# Redesigning a two-helix minibinder against TusB/DsrH, one step at a time

The target is the sulfur relay protein TusB/DsrH from *Acinetobacter*, a member of a family that helps pass sulfur along for tRNA modification. The sequence used here may be one domain of it.

Target, TusB/DsrH: MENQIYLIQSDYLKTQIHLSSLSQIADKTDPIILMGEAALHYNSSSLHIFENVYVLQADKLLVNMEMLPSNLKFIDYQQFAKIILQSKHCIRLN

The binder is a minibinder of 84 residues, built mainly from two helices.

Starting binder: MSEEAVEKIEYLLRLFSRILSRHLRRARREVKEKAGDKEAVKEVIERFKKEVKSLQQLFAESFEGVLKEEEEEEEEEEEEEEEQ

Modelled complex:
């Protein structure tokens, strides 16, 4: 069964709305990728249910490593491409 | 300061400014929309104040992280030179 991949590329304010909606529609196993300023929501309670939350290494400076959730992993662009190519269904929320 | 650290700080400053501008525009719009209701305007202002304070804290942590990482790299380089 193929997972649905969610790319969150929205601005800081809009990202909160997207994450609330996402917790209602996404499966716990669906990869969630926070890109750009959306990564500032890395510690959102809406993300706690997901098994795989990803932030790009380029956005690592936006994450407080002392507050890092256990379900969050950093990925480089090669790993990002691999995740996207392994799934044929990617939904971009911007 | 390394060029890499300076670039990270410049990025954080631009990002902070961009997000802050969005908060300001939202607050301005809401105040105009609710101008006839003094209590609603007060709520908009209180929300804005809390949002800006939270944003400032997030970016303060990010700035400190960049500076701390730079200091650790300098200490490592000095230790290597002293061992030679």
């Amino acid at each position: 069964m193929e997972n649905q991949i969610y790319l969150i590329q929205s601005d800081y304010l809009k990202t909160q709305i997207h994450l609330s909606s996402l917790s209602q529609i996404a499966d716990k196993t669906d990869p969630i990728i926070l890109m750009g300023e959306a990564a500032l929501h890395y510690n959102s309670s809406s993300l706690h249910i997901f098994e795989n939350v990803y932030v790009l290494q380029a956005d690592k400076l936006l994450v407080n490593m002392e507050m890092l959730p256990s379900n969050l992993k950093f990925i480089d662009y090669q790993q990002f491409a691999k995740i996207i190519l392994q799934s044929k269904h990617c939904i971009r929320l911007n | 300061m390394s060029e890499e650290a300076v670039e990270k700080i410049e990025y954080l400053l631009r990002l902070f400014s961009r997000i802050l501008s969005r908060h300001l525009r939202r607050a301005r719009r809401e105040v105009k929309e609710k101008a006839g209701d003094k209590e609603a305007v007060k709520e908009v202002i209180e929300r804005f104040k809390k949002e800006v304070k939270s944003l400032q804290q997030l970016f303060a942590e990010s700035f400190e992280g960049v500076l701390k990482e730079e200091e650790e790299e300098e200490e490592e380089e000095e230790e290597e030179e002293e061992e030679q």

## The site

The binding site combines a greasy surface with a few polar features. The target's helices supply Tyr12, Leu13, Gln16, Glu37, Leu40, Lys60, Leu61 and Leu62. Next to them, a loop running from Val63 to Met67 offers both side chains and exposed backbone.

In the starting model, the binder's helix 1 lays Lys8, Tyr11 and Leu12 against the target's Leu61, while Leu15 reaches the target's Glu37 and Leu62. Arg18 and Arg22 form salt bridges with Glu37. Ile19 and His23 sit by the target's Tyr12. From helix 2, Leu55 and Leu58 also meet Tyr12, Phe59 covers Leu40, Glu61 hydrogen-bonds to Asn64, and Ser62 hydrogen-bonds to the backbone of Leu61.

The structures and binding effects described here are all computed; none has been measured. Each step alters the working design, meaning the best version so far, and is compared with it. A change is kept only if the prediction improves.

## Step 1: G65Q

Position 65 is on the binder's helix 2, and this change replaces glycine with glutamine. It is predicted to boost binding, so Gln65 joins the working design. Glycine has no side chain and makes no lasting contact with the target. The glutamine side chain hydrogen-bonds to the backbone of the target's Val63 and Met65. The likely benefit is that a polar side chain now serves loop backbone that glycine left unanswered.

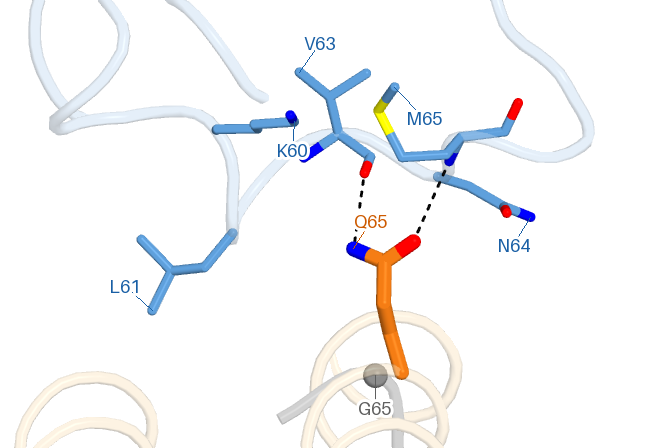
G65Q on the binder, with the old side chain in gray, the new one in orange, and the target's Lys60, Leu61, Val63, Asn64 and Met65 in blue. The close-ups each come from a single predicted structure, whose polar contacts are dashed; the text follows the consensus of the predictions, so the two can differ.

## Step 2: Y11F

Tyr11, on helix 1, becomes phenylalanine, which keeps the aromatic ring and drops the hydroxyl. The change is predicted to diminish binding, and the working design keeps its tyrosine. Tyr11 rests against the target's Leu61, but the model does not place Phe11 reliably, so the two cannot be compared contact by contact. The lost hydroxyl is the only chemical difference, yet no recorded contact shows what it was doing.

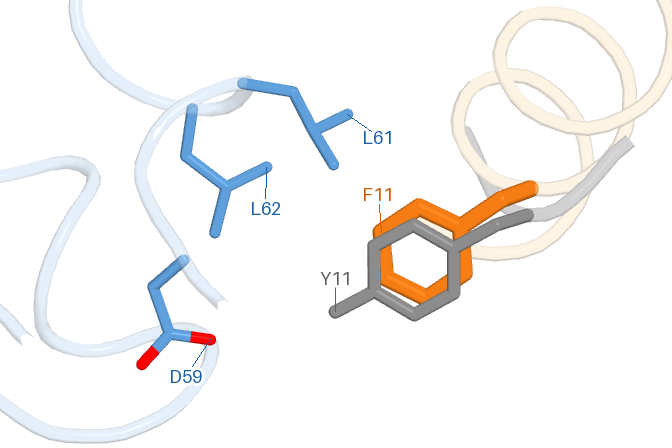
Y11F on the binder, beside the target's Asp59, Leu61 and Leu62.

## Step 3: S62L

On helix 2, Ser62 becomes leucine, trading a small polar side chain for a larger, greasy one. The modelled interface improves, and Leu62 is carried forward. The serine's hydrogen bond to the backbone of the target's Leu61 disappears. In its place, the binder's Leu62 makes nonpolar contact with the target's Leu62 and Val63. Elsewhere, Ile19 loses its contact with the target's Glu37. The gain probably reflects greasy surface being covered, which here seems to outweigh one hydrogen bond.

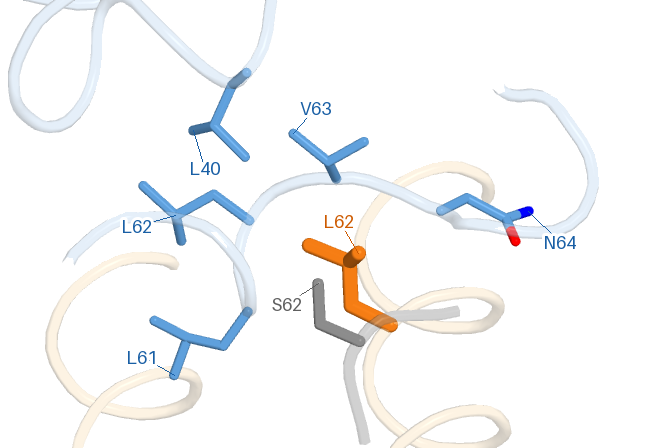
S62L on the binder, beside the target's Leu40, Leu61, Leu62, Val63 and Asn64.

## Step 4: L15A

Leu15, on helix 1, is cut back to alanine. The change is predicted to be severely damaging, and Leu15 stays. Leucine lies against the target's Glu37 and Leu62; alanine has no lasting contact with the target. Nearby residues do pick up contacts: Tyr11 meets the target's Leu62, Ile19 meets Glu37, and Arg22 forms a salt bridge with Asp11. These evidently don't make up the difference in the prediction, which suggests that the bulk of Leu15 is hard to replace from neighboring positions.

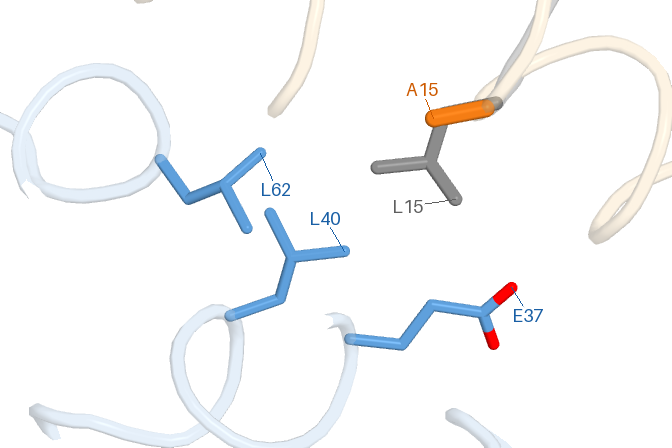
L15A on the binder, beside the target's Glu37, Leu40 and Leu62.

## Step 5: L12A

The same truncation is now tried at Leu12, one helical turn or so before Leu15. Binding is predicted to fall sharply, and the leucine is retained. Its contact with the target's Leu61 and Leu62 is only light, and the model gives no trustworthy position for Ala12. Such slight contact does not account for so large a loss. Leu12 may also matter within the binder itself, but the contacts cannot confirm that.

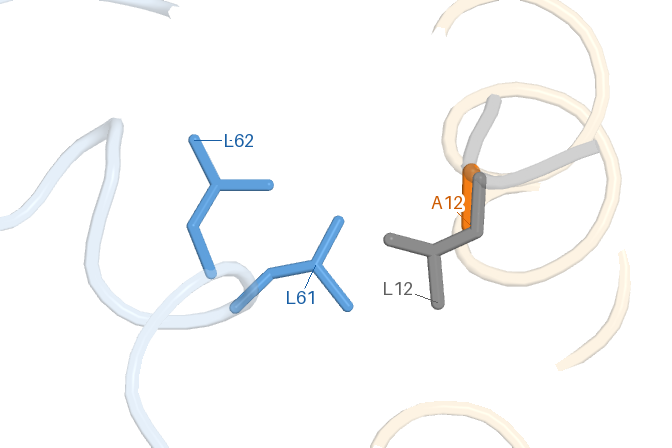
L12A on the binder, beside the target's Leu61 and Leu62.

## Step 6: Q65F

Gln65, introduced in step 1, is exchanged for phenylalanine. The modelled interface deteriorates badly, and the working design keeps glutamine. Gln65 hydrogen-bonds to the backbone of the target's Val63 and Met65. Phenylalanine's side chain cannot form such hydrogen bonds, and its placement is uncertain in the model. Losing that polar match is a plausible reason for the drop; added size alone clearly does not help here.

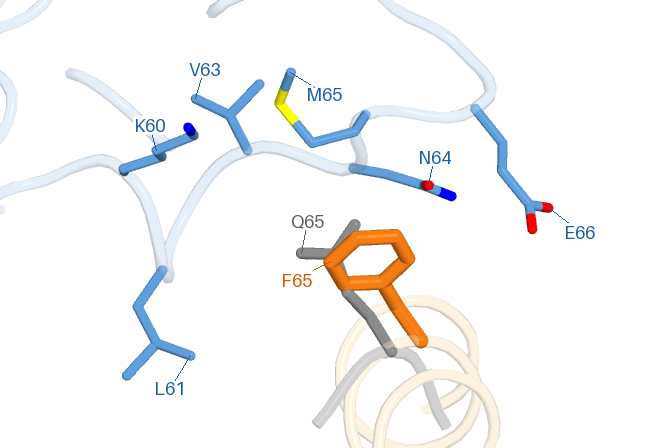
Q65F on the binder, beside the target's Lys60, Leu61, Val63, Asn64, Met65 and Glu66.

## Step 7: L55Y

Leu55, on helix 2, becomes tyrosine, which is larger, aromatic and partly polar. The change is predicted to be damaging, so leucine remains. Both side chains touch the target's Tyr12, but with Tyr55 in place, the binder's Leu58 loses its own contact with that residue. Tyr11 gains contact with the target's Leu62, and Arg22 gains a salt bridge with Asp11, without rescuing the prediction. The larger side chain may be disturbing its neighbors around Tyr12.

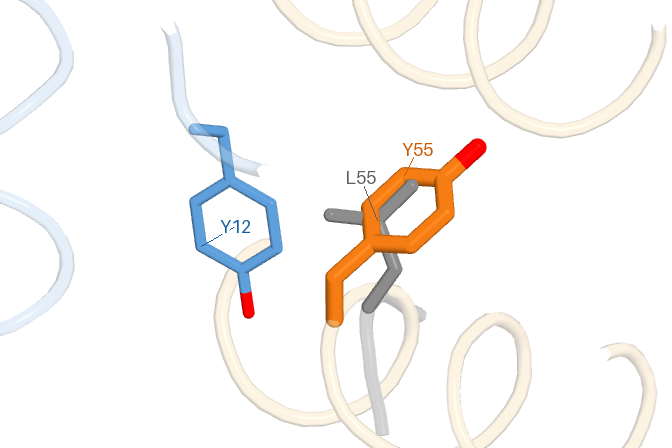
L55Y on the binder, beside the target's Tyr12.

## Step 8: R26I/L55M

Two changes arrive together: Arg26 on helix 1 becomes isoleucine, and Leu55 on helix 2 becomes methionine. The pair is predicted to diminish binding, and neither change is kept. Arg26 rests against the target's Leu13, which Ile26 only grazes. Leu55 sits against the target's Tyr12, where Met55 likewise makes only slight contact. Weaker contact at both places fits the result, but the two effects cannot be separated.

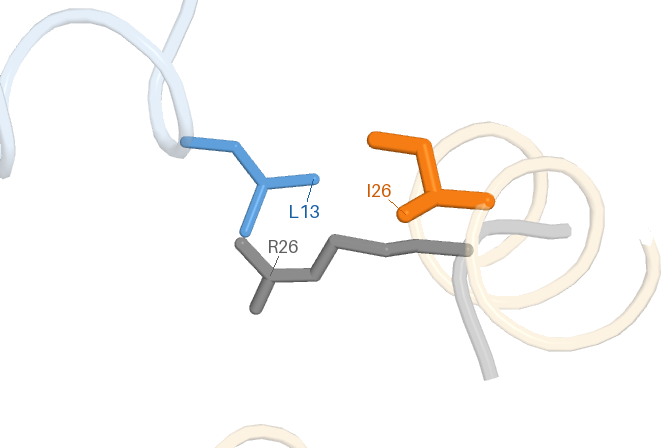
R26I, from the R26I/L55M pair, beside the target's Leu13.

## Step 9: Y11M

Position 11 is tested again, this time with methionine, which is flexible, nonpolar and not aromatic. The modelled interface deteriorates, and Tyr11 stays. Methionine still meets the target's Leu61, just as tyrosine does, so the listed contacts don't explain the loss. Phenylalanine kept the ring in step 2 and also fared worse. Together, the two results suggest that tyrosine's combination of ring and hydroxyl matters, though not how.

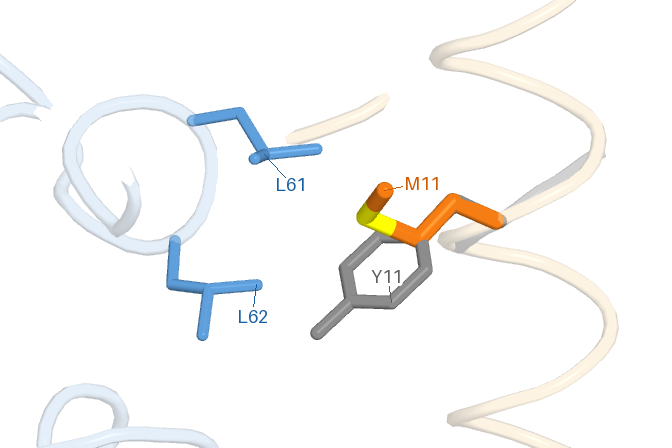
Y11M on the binder, beside the target's Leu61 and Leu62.

## Step 10: R22A/L58N

Arg22 on helix 1 becomes alanine, while Leu58 on helix 2 becomes asparagine. Together they are predicted to be advantageous, and both enter the working design. The contacts alone would not suggest this. Arg22 touches the target's Asp11 and Leu13 and forms a salt bridge with Glu37; Ala22 keeps only the contact with Leu13. Leu58 lies against the target's Tyr12 and Leu40, whereas Asn58 just brushes Leu40. One possibility is that the long, charged arginine cost more to hold in place than its contacts returned, but the pair was never split, so neither change can claim the gain.

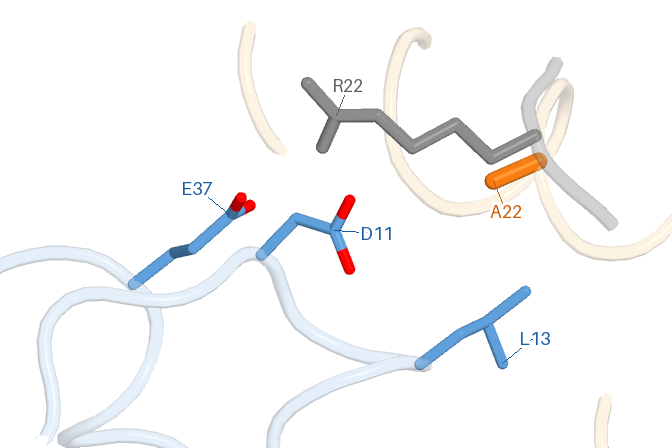
R22A, from the R22A/L58N pair, beside the target's Asp11, Leu13 and Glu37.

## Step 11: E71A

Glu71, in the glutamate-rich stretch of helix 2, becomes alanine, losing its negative charge. Predicted binding is essentially unchanged, and the working design stays as it was. Neither side chain has a lasting contact with the target, which fits the flat result.

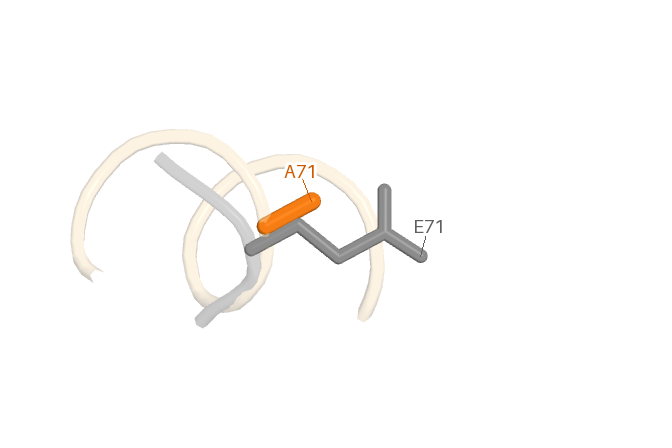
E71A on the binder, with no target residue close enough to be drawn.

## Step 12: K32R

On helix 1, Lys32 becomes arginine, one positively charged side chain for another. The change is predicted to be tolerated, with no real gain, and lysine is kept. Neither residue has a steady partner on the target, and the charge is the same.

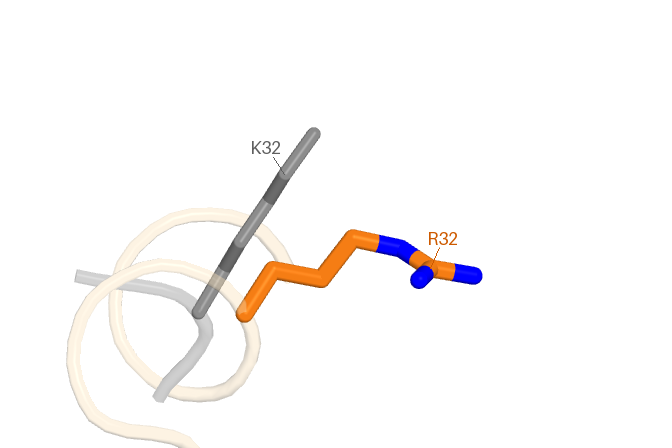
K32R on the binder, with no target residue close enough to be drawn.

## Step 13: L24V/K32R

K32R returns, now joined by L24V, which trims a greasy residue on helix 1. The pair leaves the prediction about where it was, and the working design is not altered. None of the old or new side chains keeps contact with the target, so there is no interface effect to trace.

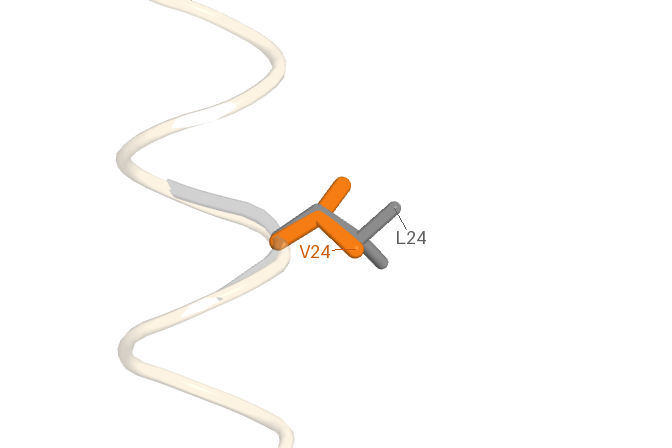
L24V, from the L24V/K32R pair, with no target residue close enough to be drawn.

## Step 14: K49F/E64L

Two charged residues on helix 2 become greasy: Lys49 turns into phenylalanine and Glu64 into leucine. The modelled interface neither improves nor deteriorates noticeably, and neither change is adopted. Although both new side chains are nonpolar, neither finds a lasting contact on the target. Greasiness probably adds little where there is no target surface to cover.

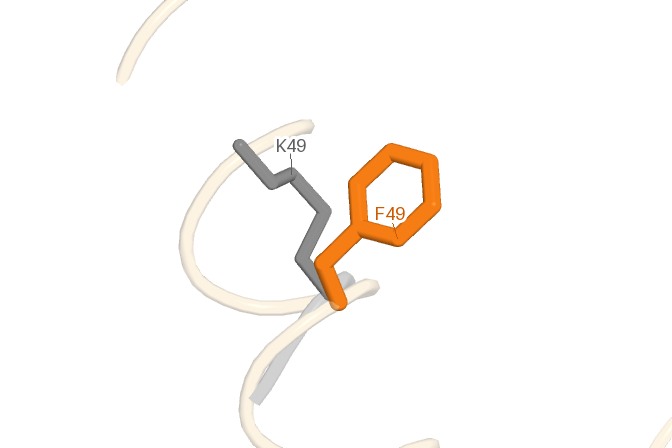
K49F, from the K49F/E64L pair, with no target residue close enough to be drawn.

## Step 15: S17G

Ser17, on helix 1, becomes glycine, leaving no side chain at all. The change is predicted to be tolerated, and serine stays in the working design. Neither version has a steady contact with the target. Glycine tends to loosen helices, but no penalty for that shows up in this prediction.

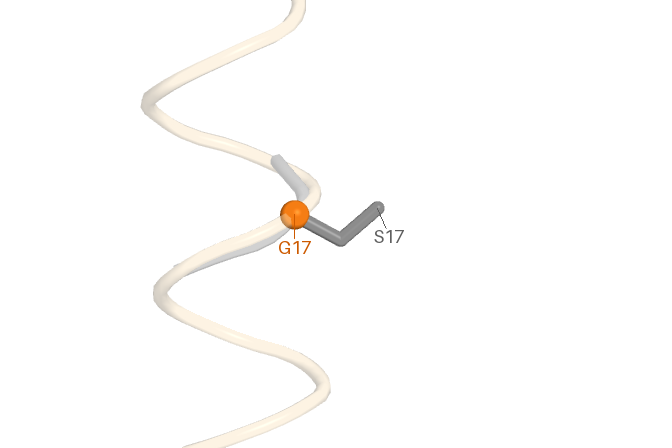
S17G on the binder, with no target residue close enough to be drawn.

## Step 16: I19V/Q65G

Ile19 on helix 1 becomes valine, a slightly smaller side chain, and Gln65 on helix 2 goes back to glycine. The pair is predicted to diminish binding, and both original residues remain. Val19 keeps the contact with the target's Tyr12 and adds one with Glu37. Gly65, by contrast, gives up the hydrogen bonds to the backbone of Val63 and Met65. That loss is the likelier cause, in line with step 1, but valine's share is not isolated.

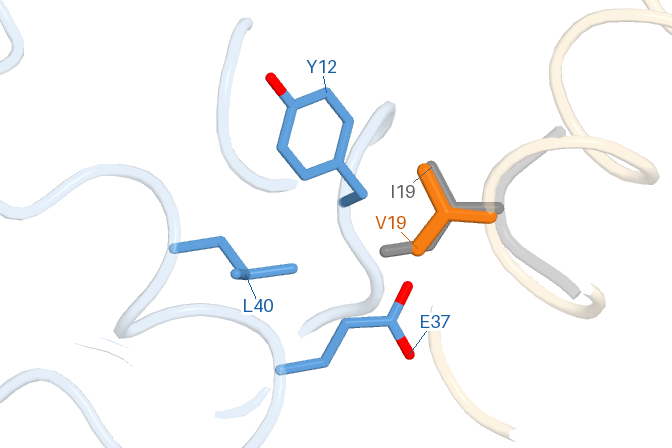
I19V, from the I19V/Q65G pair, beside the target's Tyr12, Glu37 and Leu40.

## Step 17: S17F/R28V

Ser17 becomes phenylalanine and Arg28 becomes valine, both on helix 1. Predicted binding holds level, and the working design is left alone. Neither new side chain settles against the target, nor did the ones they replace. Position 17 has now accepted both glycine and, within this pair, a large aromatic, which suggests that it has little say in the modelled interface.

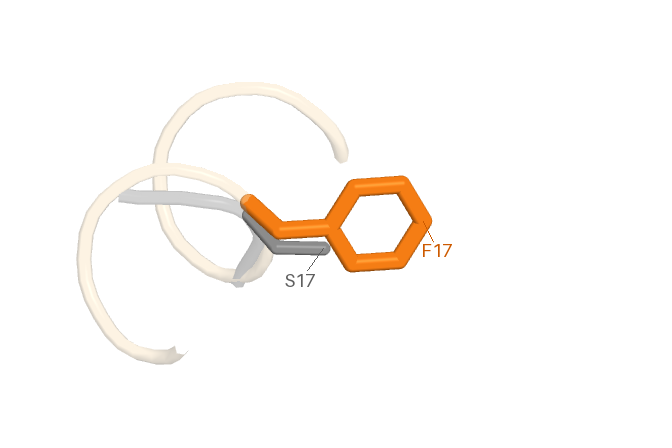
S17F, from the S17F/R28V pair, with no target residue close enough to be drawn.

## Step 18: Q84N

Gln84, the last residue of the chain, lies in a loop and becomes asparagine, a shorter side chain with the same amide group. The prediction barely moves, and glutamine is retained. With no steady target contact before or after, the result is unsurprising.

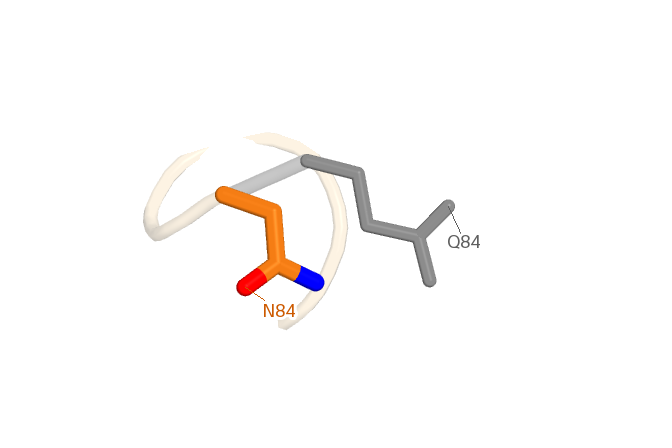
Q84N on the binder, with no target residue close enough to be drawn.

## Step 19: E77A

Glu77, in the same acidic stretch as Glu71, becomes alanine. The change is predicted to be neutral, and the working design keeps its glutamate. As in step 11, a charge is removed where no target residue is in lasting contact.

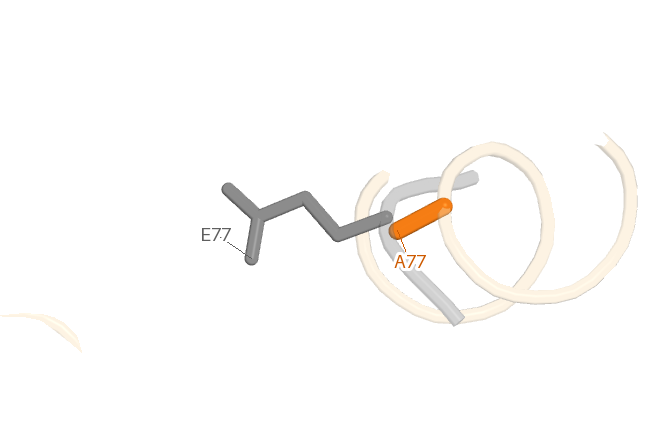
E77A on the binder, with no target residue close enough to be drawn.

## The final design

The best design is the one reached at step 10, carrying G65Q, S62L, R22A and L58N.

Final binder: MSEEAVEKIEYLLRLFSRILSAHLRRARREVKEKAGDKEAVKEVIERFKKEVKSLQQNFAELFEQVLKEEEEEEEEEEEEEEEQ

It is predicted to bind far better than the starting design, and its interface is modelled with confidence. Leu15 contacts the target's Glu37, Leu40 and Leu62, and Arg18 holds the salt bridge with Glu37. On helix 2, the binder's Leu62 covers the target's Leu62, Val63 and Asn64, Gln65 hydrogen-bonds to the backbone of Val63 and Met65, and Lys68 forms a salt bridge with Glu66.

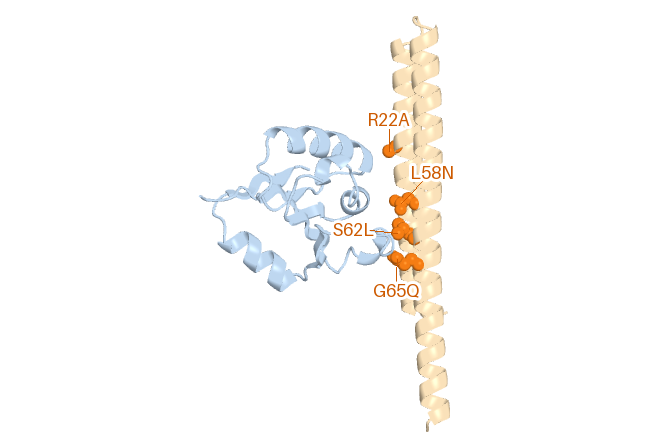
The whole final complex, with the target in pale blue, the binder in pale orange, and the side chains that differ from the start as orange spheres.

## What this target wants from a binder

The predictions favor a greasy helix 1 against the target's leucines. Leu15 should stay large and nonpolar, since cutting it to alanine is very costly. Leu12 should also stay, although its light target contact does not explain why. Tyr11 is best left as tyrosine: both phenylalanine and methionine are predicted to be worse.

On helix 2, position 62 favors leucine over serine, covering the greasy surface where the target's helix gives way to its loop. Three residues along, position 65 needs something different: a polar side chain that can hydrogen-bond to loop backbone. Glutamine does this, glycine cannot, and phenylalanine is predicted to be much worse. Position 55, facing the target's Tyr12, favors leucine over tyrosine; methionine was tested there only alongside R26I, so its own effect remains open.

Charge deserves selectivity. Arg18 pairs with Glu37 and Lys68 with Glu66 in the final model, yet Arg22 could be given up when L58N came with it. A salt bridge in a model is therefore no guarantee that a residue is worth keeping, though which half of that pair helped is unknown.

Finally, changes at positions without steady target contact, such as 17, 32, 71, 77 and 84, leave the prediction about where it was. The predictions favor spending effort where side chains meet the target, matching greasy to greasy and polar to exposed backbone, and avoiding truncation of the leucines on helix 1 that face it.